# An antibody Fv against a molybdopterin synthase sulfur carrier subunit

The starting design was an antibody Fv set against the molybdopterin synthase sulfur carrier subunit from Chloroflexota, with its heavy chain making most of the contact. All structures and outcomes described here were computed, and none was measured in an experiment.

Target sequence: MHVEVRVFATLRRHLPDLGIGEAHVLEVGAGTTLAAIRDGLGLPPEEVKVVIRNHSQADWDDMVEEGDRIAFVPAVAGG

Starting design: VH: EVQLVESGGGLVQPGGSLRLSCAASGFTLSGYRMHWVRQATGKGLEWVSGILGENISIYPDSVKGRFTISRENAKNSLYLQMNSLRAGDTAVYYCARAERDEDGTTTLLRVWGQGTTVTVSS VL: DIQMTQSPSTLSASVGDRVTITCRASQSIDDDLAWYQQKPGKAPKLLIYKASTLESGVPSRFSGSGSGTEFTLTISSLQPDDFATYYCKQDHLPYTFGQGTKVEIK

The two are predicted to dock like this:
Amino acid sequence: MHVEVRVFATLRRHLPDLGIGEAHVLEVGAGTTLAAIRDGLGLPPEEVKVVIRNHSQADWDDMVEEGDRIAFVPAVAGG
Amino acid sequence: EVQLVESGGGLVQPGGSLRLSCAASGFTLSGYRMHWVRQATGKGLEWVSGILGENISIYPDSVKGRFTISRENAKNSLYLQMNSLRAGDTAVYYCARAERDEDGTTTLLRVWGQGTTVTVSS
Amino acid sequence: DIQMTQSPSTLSASVGDRVTITCRASQSIDDDLAWYQQKPGKAPKLLIYKASTLESGVPSRFSGSGSGTEFTLTISSLQPDDFATYYCKQDHLPYTFGQGTKVEIK
């Protein structure tokens, strides 16, 4: 299945080849969770504050669906 | 010694399917991002697939929906399943290991296999 | 997708010549550009990454420069081993390569 993934600003340092500011269409396996995508892309869990799925904050254990739009948002200092 | 060895190329008719293999030795394949790059005879290089993580892959529009990259960690091997093949898919196919540079700010294709040849012809 | 345009497509040169190959990106890629050498029947070999950093084991006669959209590979004094085809590659997915520059003996 295909999902769109965005990785914001400071998280991009872990993914130098996922380019500038735009969504990337990734193919993921059936039953893939949001945490599995984070971990598979090498994003440290302590640096990702929240995950947004289709304009709403989602749970890490949620499974993705075809066409989901996913954004990984970095931790905010002091928050 | 780090090595990548491709196999599984051959002659296939248009509309047919073929599965390429890339055997890794000297390193654990699951610790790296892996890519397939092809080259038609007398032509340049074209990236055609990457595996970015466990069950996470990416494709250019030219092969999306027809090609599937995968790996089998128990066999330390990367695969490319090619379906609905066209004459334009005729090429030498290389697997390559992606590496981050020393300060982690870019990604490089540093280790390449010898290639395997796919010919799509009636 | 980022398009990479190399020039010239073919270059004839003699041993000892200074050879310059250029590569232009359709949009800024900062310094995220690599150069590869390929000889007939062989896989590409990484020469330069981050526009100007020489890969280990590559002779110092090879150098790279540029950032943004314009990049140059230079061979200061061409040697017999340097007759090959050279490709630039921008390092953002989806990766794209220049069409190649074949360096031939004059």

Numbering is sequential along each chain. The prefixes H: and L: mark the antibody's heavy and light chains, and unprefixed residues belong to the target.

CDR-H2 lay along a target strand, pairing backbones with Glu27, while H:Ile56 nestled between Leu26 of that strand and the helical residues Ile37, Gly40 and Leu41. Nearby, a target loop presented Asp17, which formed a salt bridge with H:Arg33 and hydrogen bonds with L:Leu93 and L:Tyr95. From CDR-H3, H:Arg100 reached the helical backbone at Arg13 and His14.

Each mutant was built from, and compared with, the best design so far, called the parent sequence.

## Mutant 1: H:I58N/H:T106Y

H:Ile58 in CDR-H2 rested against Leu26, and H:Thr106 in CDR-H3 grazed Pro16. The pair was predicted to impair binding and was dropped.

H:Asn58 still met Leu26 and added a hydrogen bond to the Val25 backbone, but H:Tyr106 found no lasting partner. Elsewhere, H:Leu52 lost its packing with Leu41, and H:Arg100 let go of His14. Those losses may have outweighed the new bond, though either mutation could have caused them.

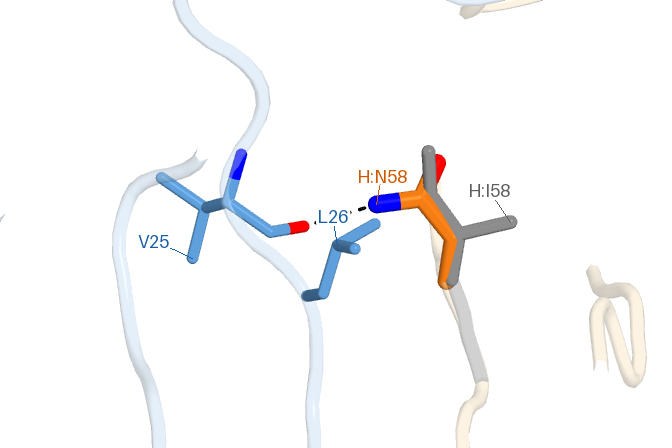
H:I58N beside Val25 and Leu26, with the old side chain gray, the new one orange and target residues blue. Here and below, any dashes link polar atoms that lie close in one sampled model; the discussion ignores those that don't recur across predictions.

## Mutant 2: H:S57F

H:Ser57 made the CDR-H2 backbone pairing with Glu27, plus a further hydrogen bond to it. Phenylalanine was predicted to improve binding and entered the parent sequence.

The backbone pairing survived, and ring packing replaced the other bond. A flat aromatic face over the glutamate's methylenes was probably worth more than a polar contact competing with water.

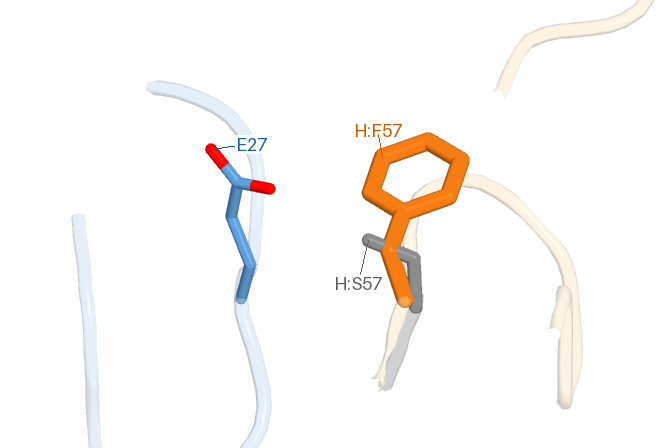
H:S57F next to Glu27.

## Mutant 3: H:F57T

Threonine replaced the ring lying against Glu27. This was predicted to impair binding severely, so H:Phe57 stayed.

The complex could not be modelled reliably. Losing the ring seems an incomplete explanation, since serine had supported a defined pose; threonine's β-branch may also have fitted poorly.

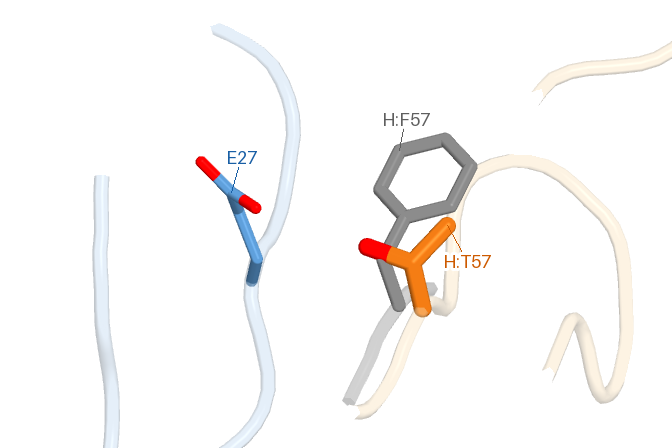
H:F57T with Glu27.

## Mutant 4: H:L52D/H:T107H

In the parent sequence, H:Leu52 of CDR-H2 brushed Leu26, Gly40 and Leu41, while H:Thr107 of CDR-H3 leaned on Asp17. Together the mutations were predicted to impair binding greatly, and neither was kept.

No dependable pose emerged. A carboxylate beside the target's leucines would plausibly be costly to desolvate, but the histidine could also have been responsible.

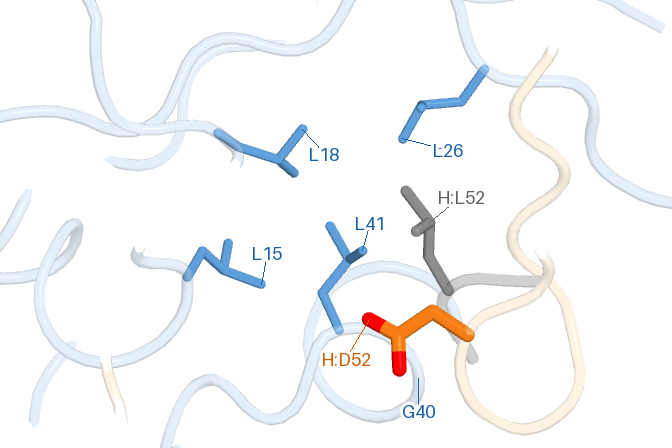
H:L52D laid onto the parent's pose, among Leu15, Leu18, Leu26, Gly40 and Leu41.

## Mutant 5: H:F57L/L:Q27I

H:Phe57 lay against Glu27, whereas L:Gln27 in CDR-L1 had no regular contact with the target. The combination was predicted to impair binding badly and was discarded.

The Fv's placement became uncertain. I suspect leucine was a poor substitute for the flat ring, although the light-chain mutation was not tested separately.

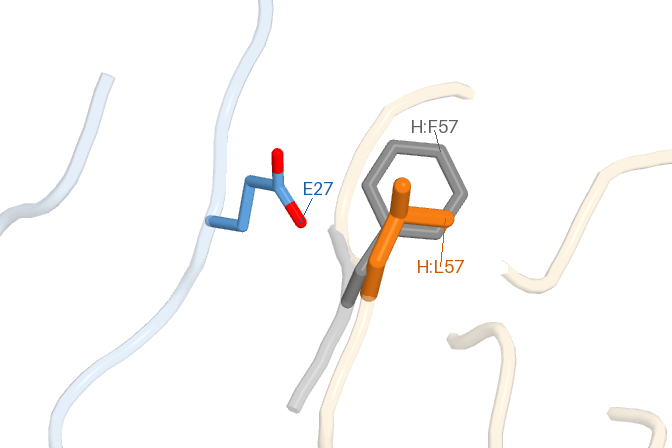
H:F57L alongside Glu27.

## Mutant 6: H:G53R

H:Gly53 in CDR-H2 just reached Gly40 on the target helix. Arginine here was predicted to impair binding sharply, and the parent sequence stood.

There was no trustworthy pose to inspect, but a glycine so near a helix may leave little room for a long side chain.

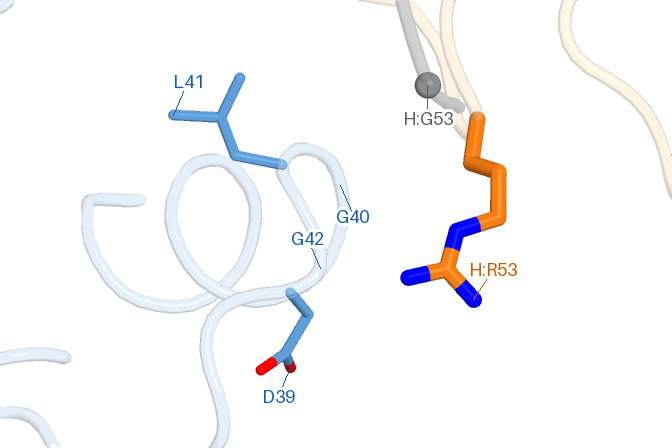
H:G53R near Asp39, Gly40, Leu41 and Gly42.

## Mutant 7: L:D30E/L:H92N

L:Asp30 in CDR-L1 made no consistent contact, and L:His92 in CDR-L3 skimmed Pro16, Asp17 and Gly19. Predicted to improve binding, this mutant became the parent sequence.

L:Asn92 and L:Ile29 now both met Ile20, while L:Glu30 remained unengaged. H:Arg33 added packing against Asp17, and H:Asn55 paired backbones with Gly29. In exchange, L:Tyr95 largely released Asp17, and H:Tyr59 lost its hydrogen bond to Glu27. Covering the hydrophobic Ile20 is a plausible source of the gain, but the credit belongs to the pair.

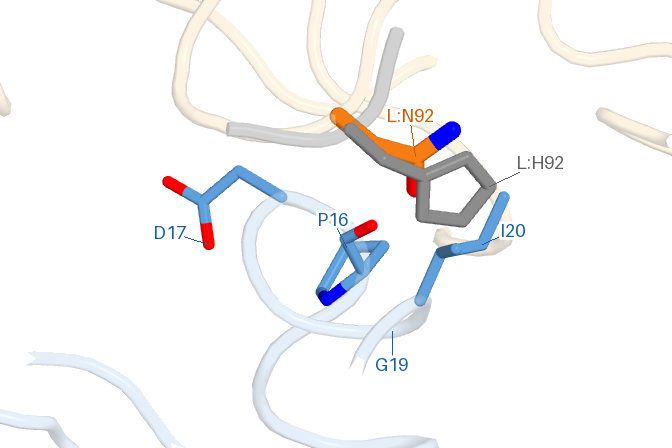
L:H92N with Pro16, Asp17, Gly19 and Ile20.

## Mutant 8: H:G53A/H:R100K

H:Gly53 lightly touched Gly40. H:Arg100 hydrogen-bonded to the backbone of Arg13 and His14 and lay against His14 and Pro16. Binding was predicted to stay about the same, so the parent sequence was retained.

H:Ala53 settled against Gly40, and H:Lys100 kept the His14 bond and Pro16 contact. The Arg13 bond and His14 packing disappeared, as did the packing of H:Leu52 with Leu41. Both conservative changes appeared tolerable, though opposing effects could have cancelled.

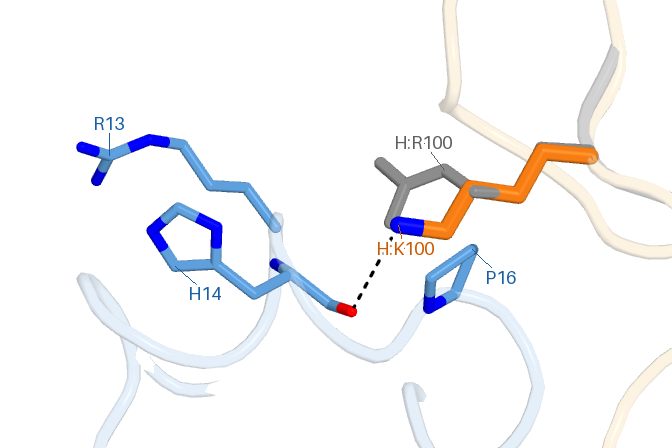
H:R100K beside Arg13, His14 and Pro16.

## Mutant 9: H:T107A/L:Y95R

Both residues bordered Asp17, H:Thr107 closely and L:Tyr95 of CDR-L3 only marginally. The two mutations were predicted to impair binding strongly and were set aside.

Despite the prospect of another salt bridge to Asp17, no convincing complex formed in the model. Lost packing from alanine or crowding from arginine could each explain that.

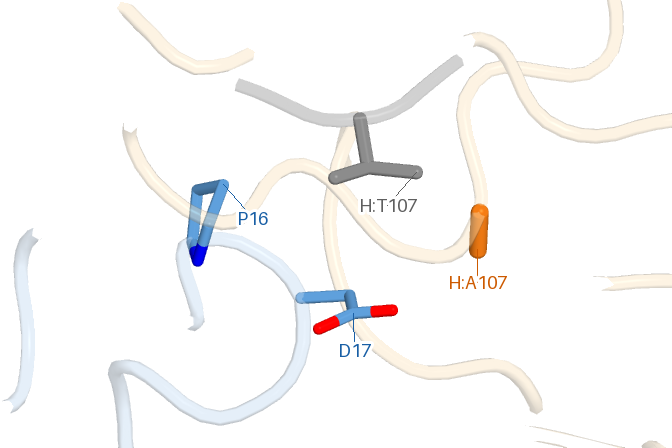
H:T107A superimposed on the parent's pose, with Pro16 and Asp17.

## Mutant 10: H:R100V

Valine replaced the arginine that held the Arg13 and His14 backbone and contacted Pro16. It was predicted to impair binding by a wide margin and was not carried forward.

H:Val100 reached only Pro16. L:Leu93 gained a hydrogen bond to His24 and L:Tyr95 re-engaged Asp17, but H:Arg33 lost its packing with Asp17 and H:Asn55 its bond to Gly29. Given the tolerance of lysine, this site probably needed a long, positively charged donor for the backbone carbonyls.

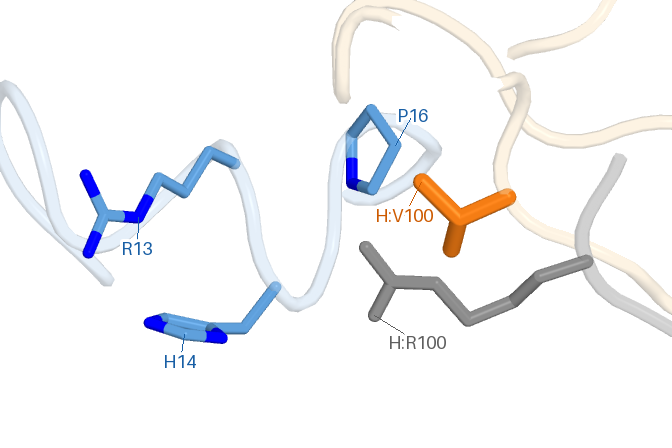
H:R100V with Arg13, His14 and Pro16.

## Mutant 11: H:T107P

H:Thr107 sat against Asp17 in the target loop. Proline was predicted to impair binding, leaving the parent sequence unchanged.

H:Pro107 contacted both Pro16 and Asp17, and L:Tyr95 returned to Asp17. However, the H:Arg33 packing and the H:Asn55 bond to Gly29 were again lost. Proline's constrained backbone may have shifted CDR-H3 enough to offset its extra contact.

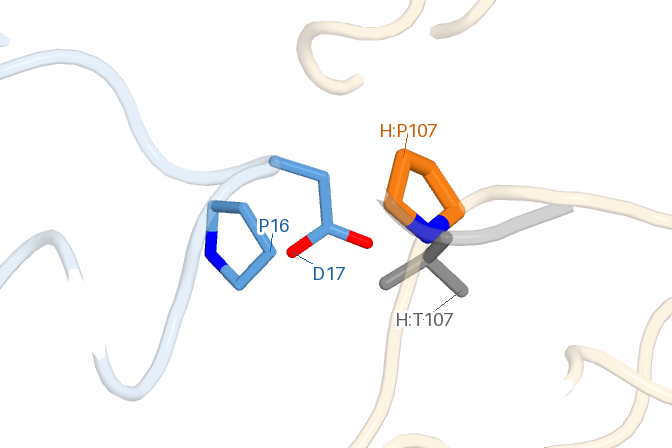
H:T107P next to Pro16 and Asp17.

## Mutant 12: H:F57R

H:Phe57 engaged Glu27 through both backbone and ring. Arginine was predicted to impair binding heavily and was rejected.

H:Arg57 kept the backbone pairing but neither packed against Glu27 nor formed a salt bridge with it. H:Tyr59 regained its Glu27 bond, while the H:Arg33 packing and H:Asn55 bond dropped out. Apparently the ring's shape mattered more here than an opposite charge.

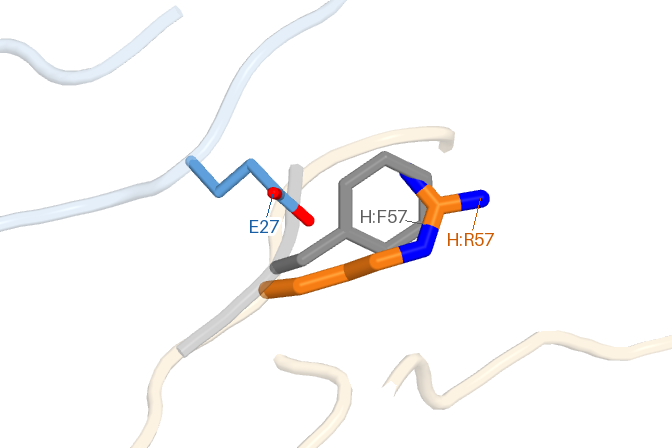
H:F57R beside Glu27.

## Mutant 13: H:N55M/H:F57K

These CDR-H2 residues both paired with target backbone, H:Asn55 at Gly29 and H:Phe57 at Glu27. Replacing them was predicted to impair binding severely, so both stayed as they were.

The pose was too uncertain to read. Removal of the ring would fit the earlier results, though methionine may have contributed.

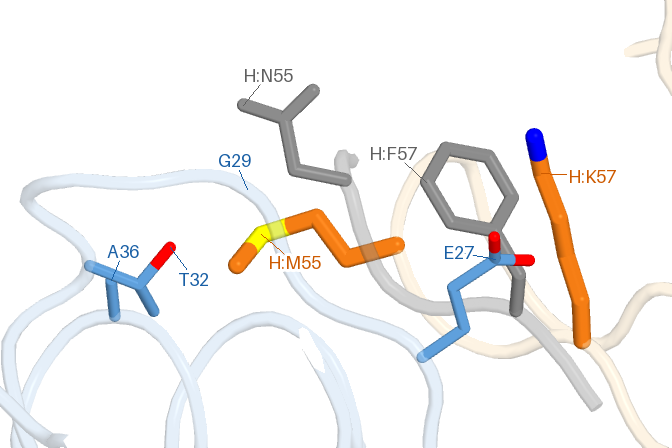
H:N55M/H:F57K with Glu27, Gly29, Thr32 and Ala36.

## Mutant 14: H:G53L

Leucine took the place of the glycine grazing Gly40. The mutation was predicted to impair binding greatly and was dropped.

No reliable placement was found. As a neutral side chain fared like arginine, while alanine had been tolerated, size looked the likelier problem than charge.

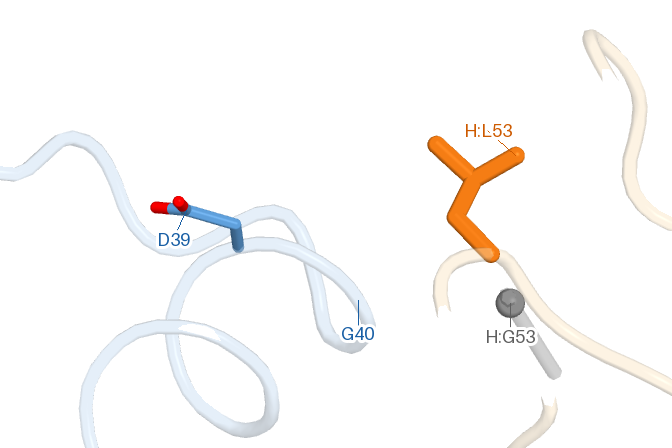
H:G53L near Asp39 and Gly40.

## Mutant 15: H:N55G/H:T107I

H:Asn55 made its backbone bond to Gly29, and H:Thr107 rested on Asp17. This pair was predicted to improve binding and was carried into the parent sequence.

H:Gly55 gave up that bond and only brushed Glu27, Val28 and Gly29. H:Ile107 covered Pro16 and Asp17, and H:Tyr59 recovered its hydrogen bond to Glu27. Isoleucine may have offered proline's wider contact without its backbone constraint, or glycine may have relaxed CDR-H2; the two effects were not separated.

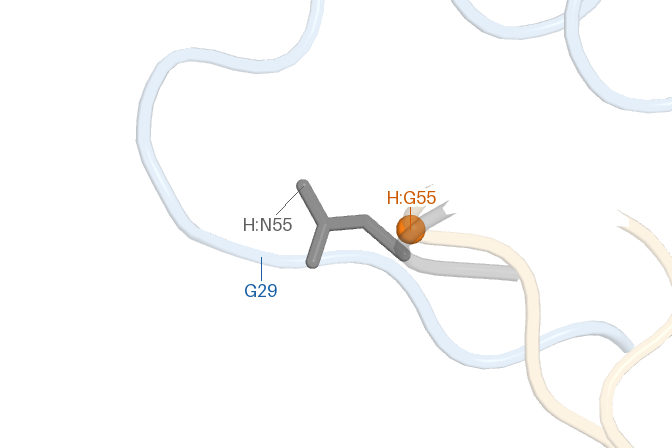
H:N55G beside Gly29.

## Mutant 16: H:G53Y/H:G104W

Both glycines made glancing contacts, H:Gly53 with Gly40 and H:Gly104 of CDR-H3 with Arg13 and Pro16. The aromatic pair was predicted to impair binding sharply and was not kept.

The model gave no credible pose. Tyrosine fitted the pattern of crowding at H:Gly53, but tryptophan could have added its own penalty.

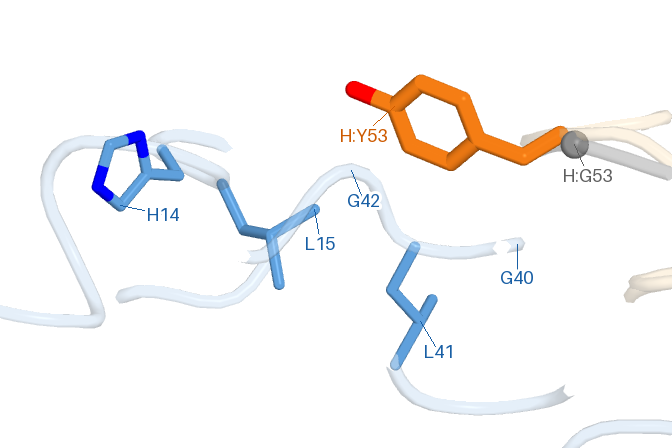
H:G53Y among His14, Leu15, Gly40, Leu41 and Gly42.

## The final design

Mutant 15 was the best overall, carrying H:N55G/H:S57F/H:T107I/L:D30E/L:H92N. Together these mutations were predicted to improve binding greatly over the start, and the interface was modelled with confidence.

Final design: VH: EVQLVESGGGLVQPGGSLRLSCAASGFTLSGYRMHWVRQATGKGLEWVSGILGEGIFIYPDSVKGRFTISRENAKNSLYLQMNSLRAGDTAVYYCARAERDEDGTTILLRVWGQGTTVTVSS VL: DIQMTQSPSTLSASVGDRVTITCRASQSIEDDLAWYQQKPGKAPKLLIYKASTLESGVPSRFSGSGSGTEFTLTISSLQPDDFATYYCKQDNLPYTFGQGTKVEIK

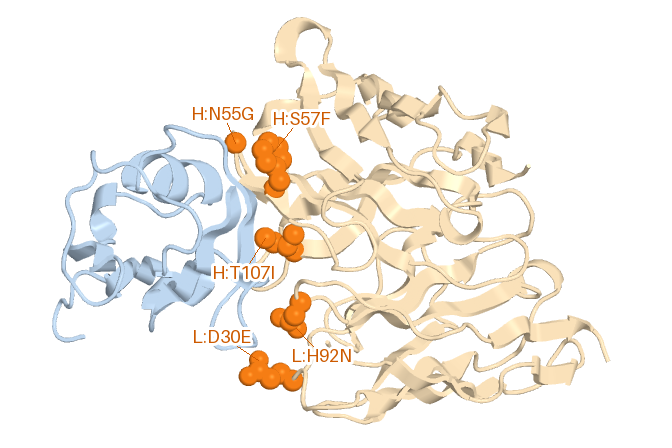
The whole final complex, with the target pale blue, the binder pale orange and side chains that differ from the start as orange spheres.

## What this target wants from a binder

Along the target strand, the predictions favored CDR-H2 backbone pairing with Glu27, with the rings of H:Phe57 and H:Tyr59 against that glutamate. Aliphatic H:Leu52, H:Ile56 and H:Ile58 covered the adjoining hydrophobic patch of Leu26, Ile37 and Leu41.

At the target loop, the favored design held Asp17 through a salt bridge from H:Arg33 and a backbone bond from L:Leu93, though neither residue was varied. H:Ile107 added nonpolar contact over Pro16 and Asp17, and L:Ile29 and L:Asn92 covered Ile20, both features arriving in double mutants. The helical backbone at Arg13 and His14 appeared to need a long cationic donor such as H:Arg100, with lysine a plausible alternative.

The predictions argued against replacing H:Phe57 with a nonaromatic residue, even a positive one, exceeding alanine's size at H:Gly53, shortening H:Arg100 to valine, or putting proline in place of H:Ile107. More tentatively, they disfavored an acid facing the hydrophobic patch.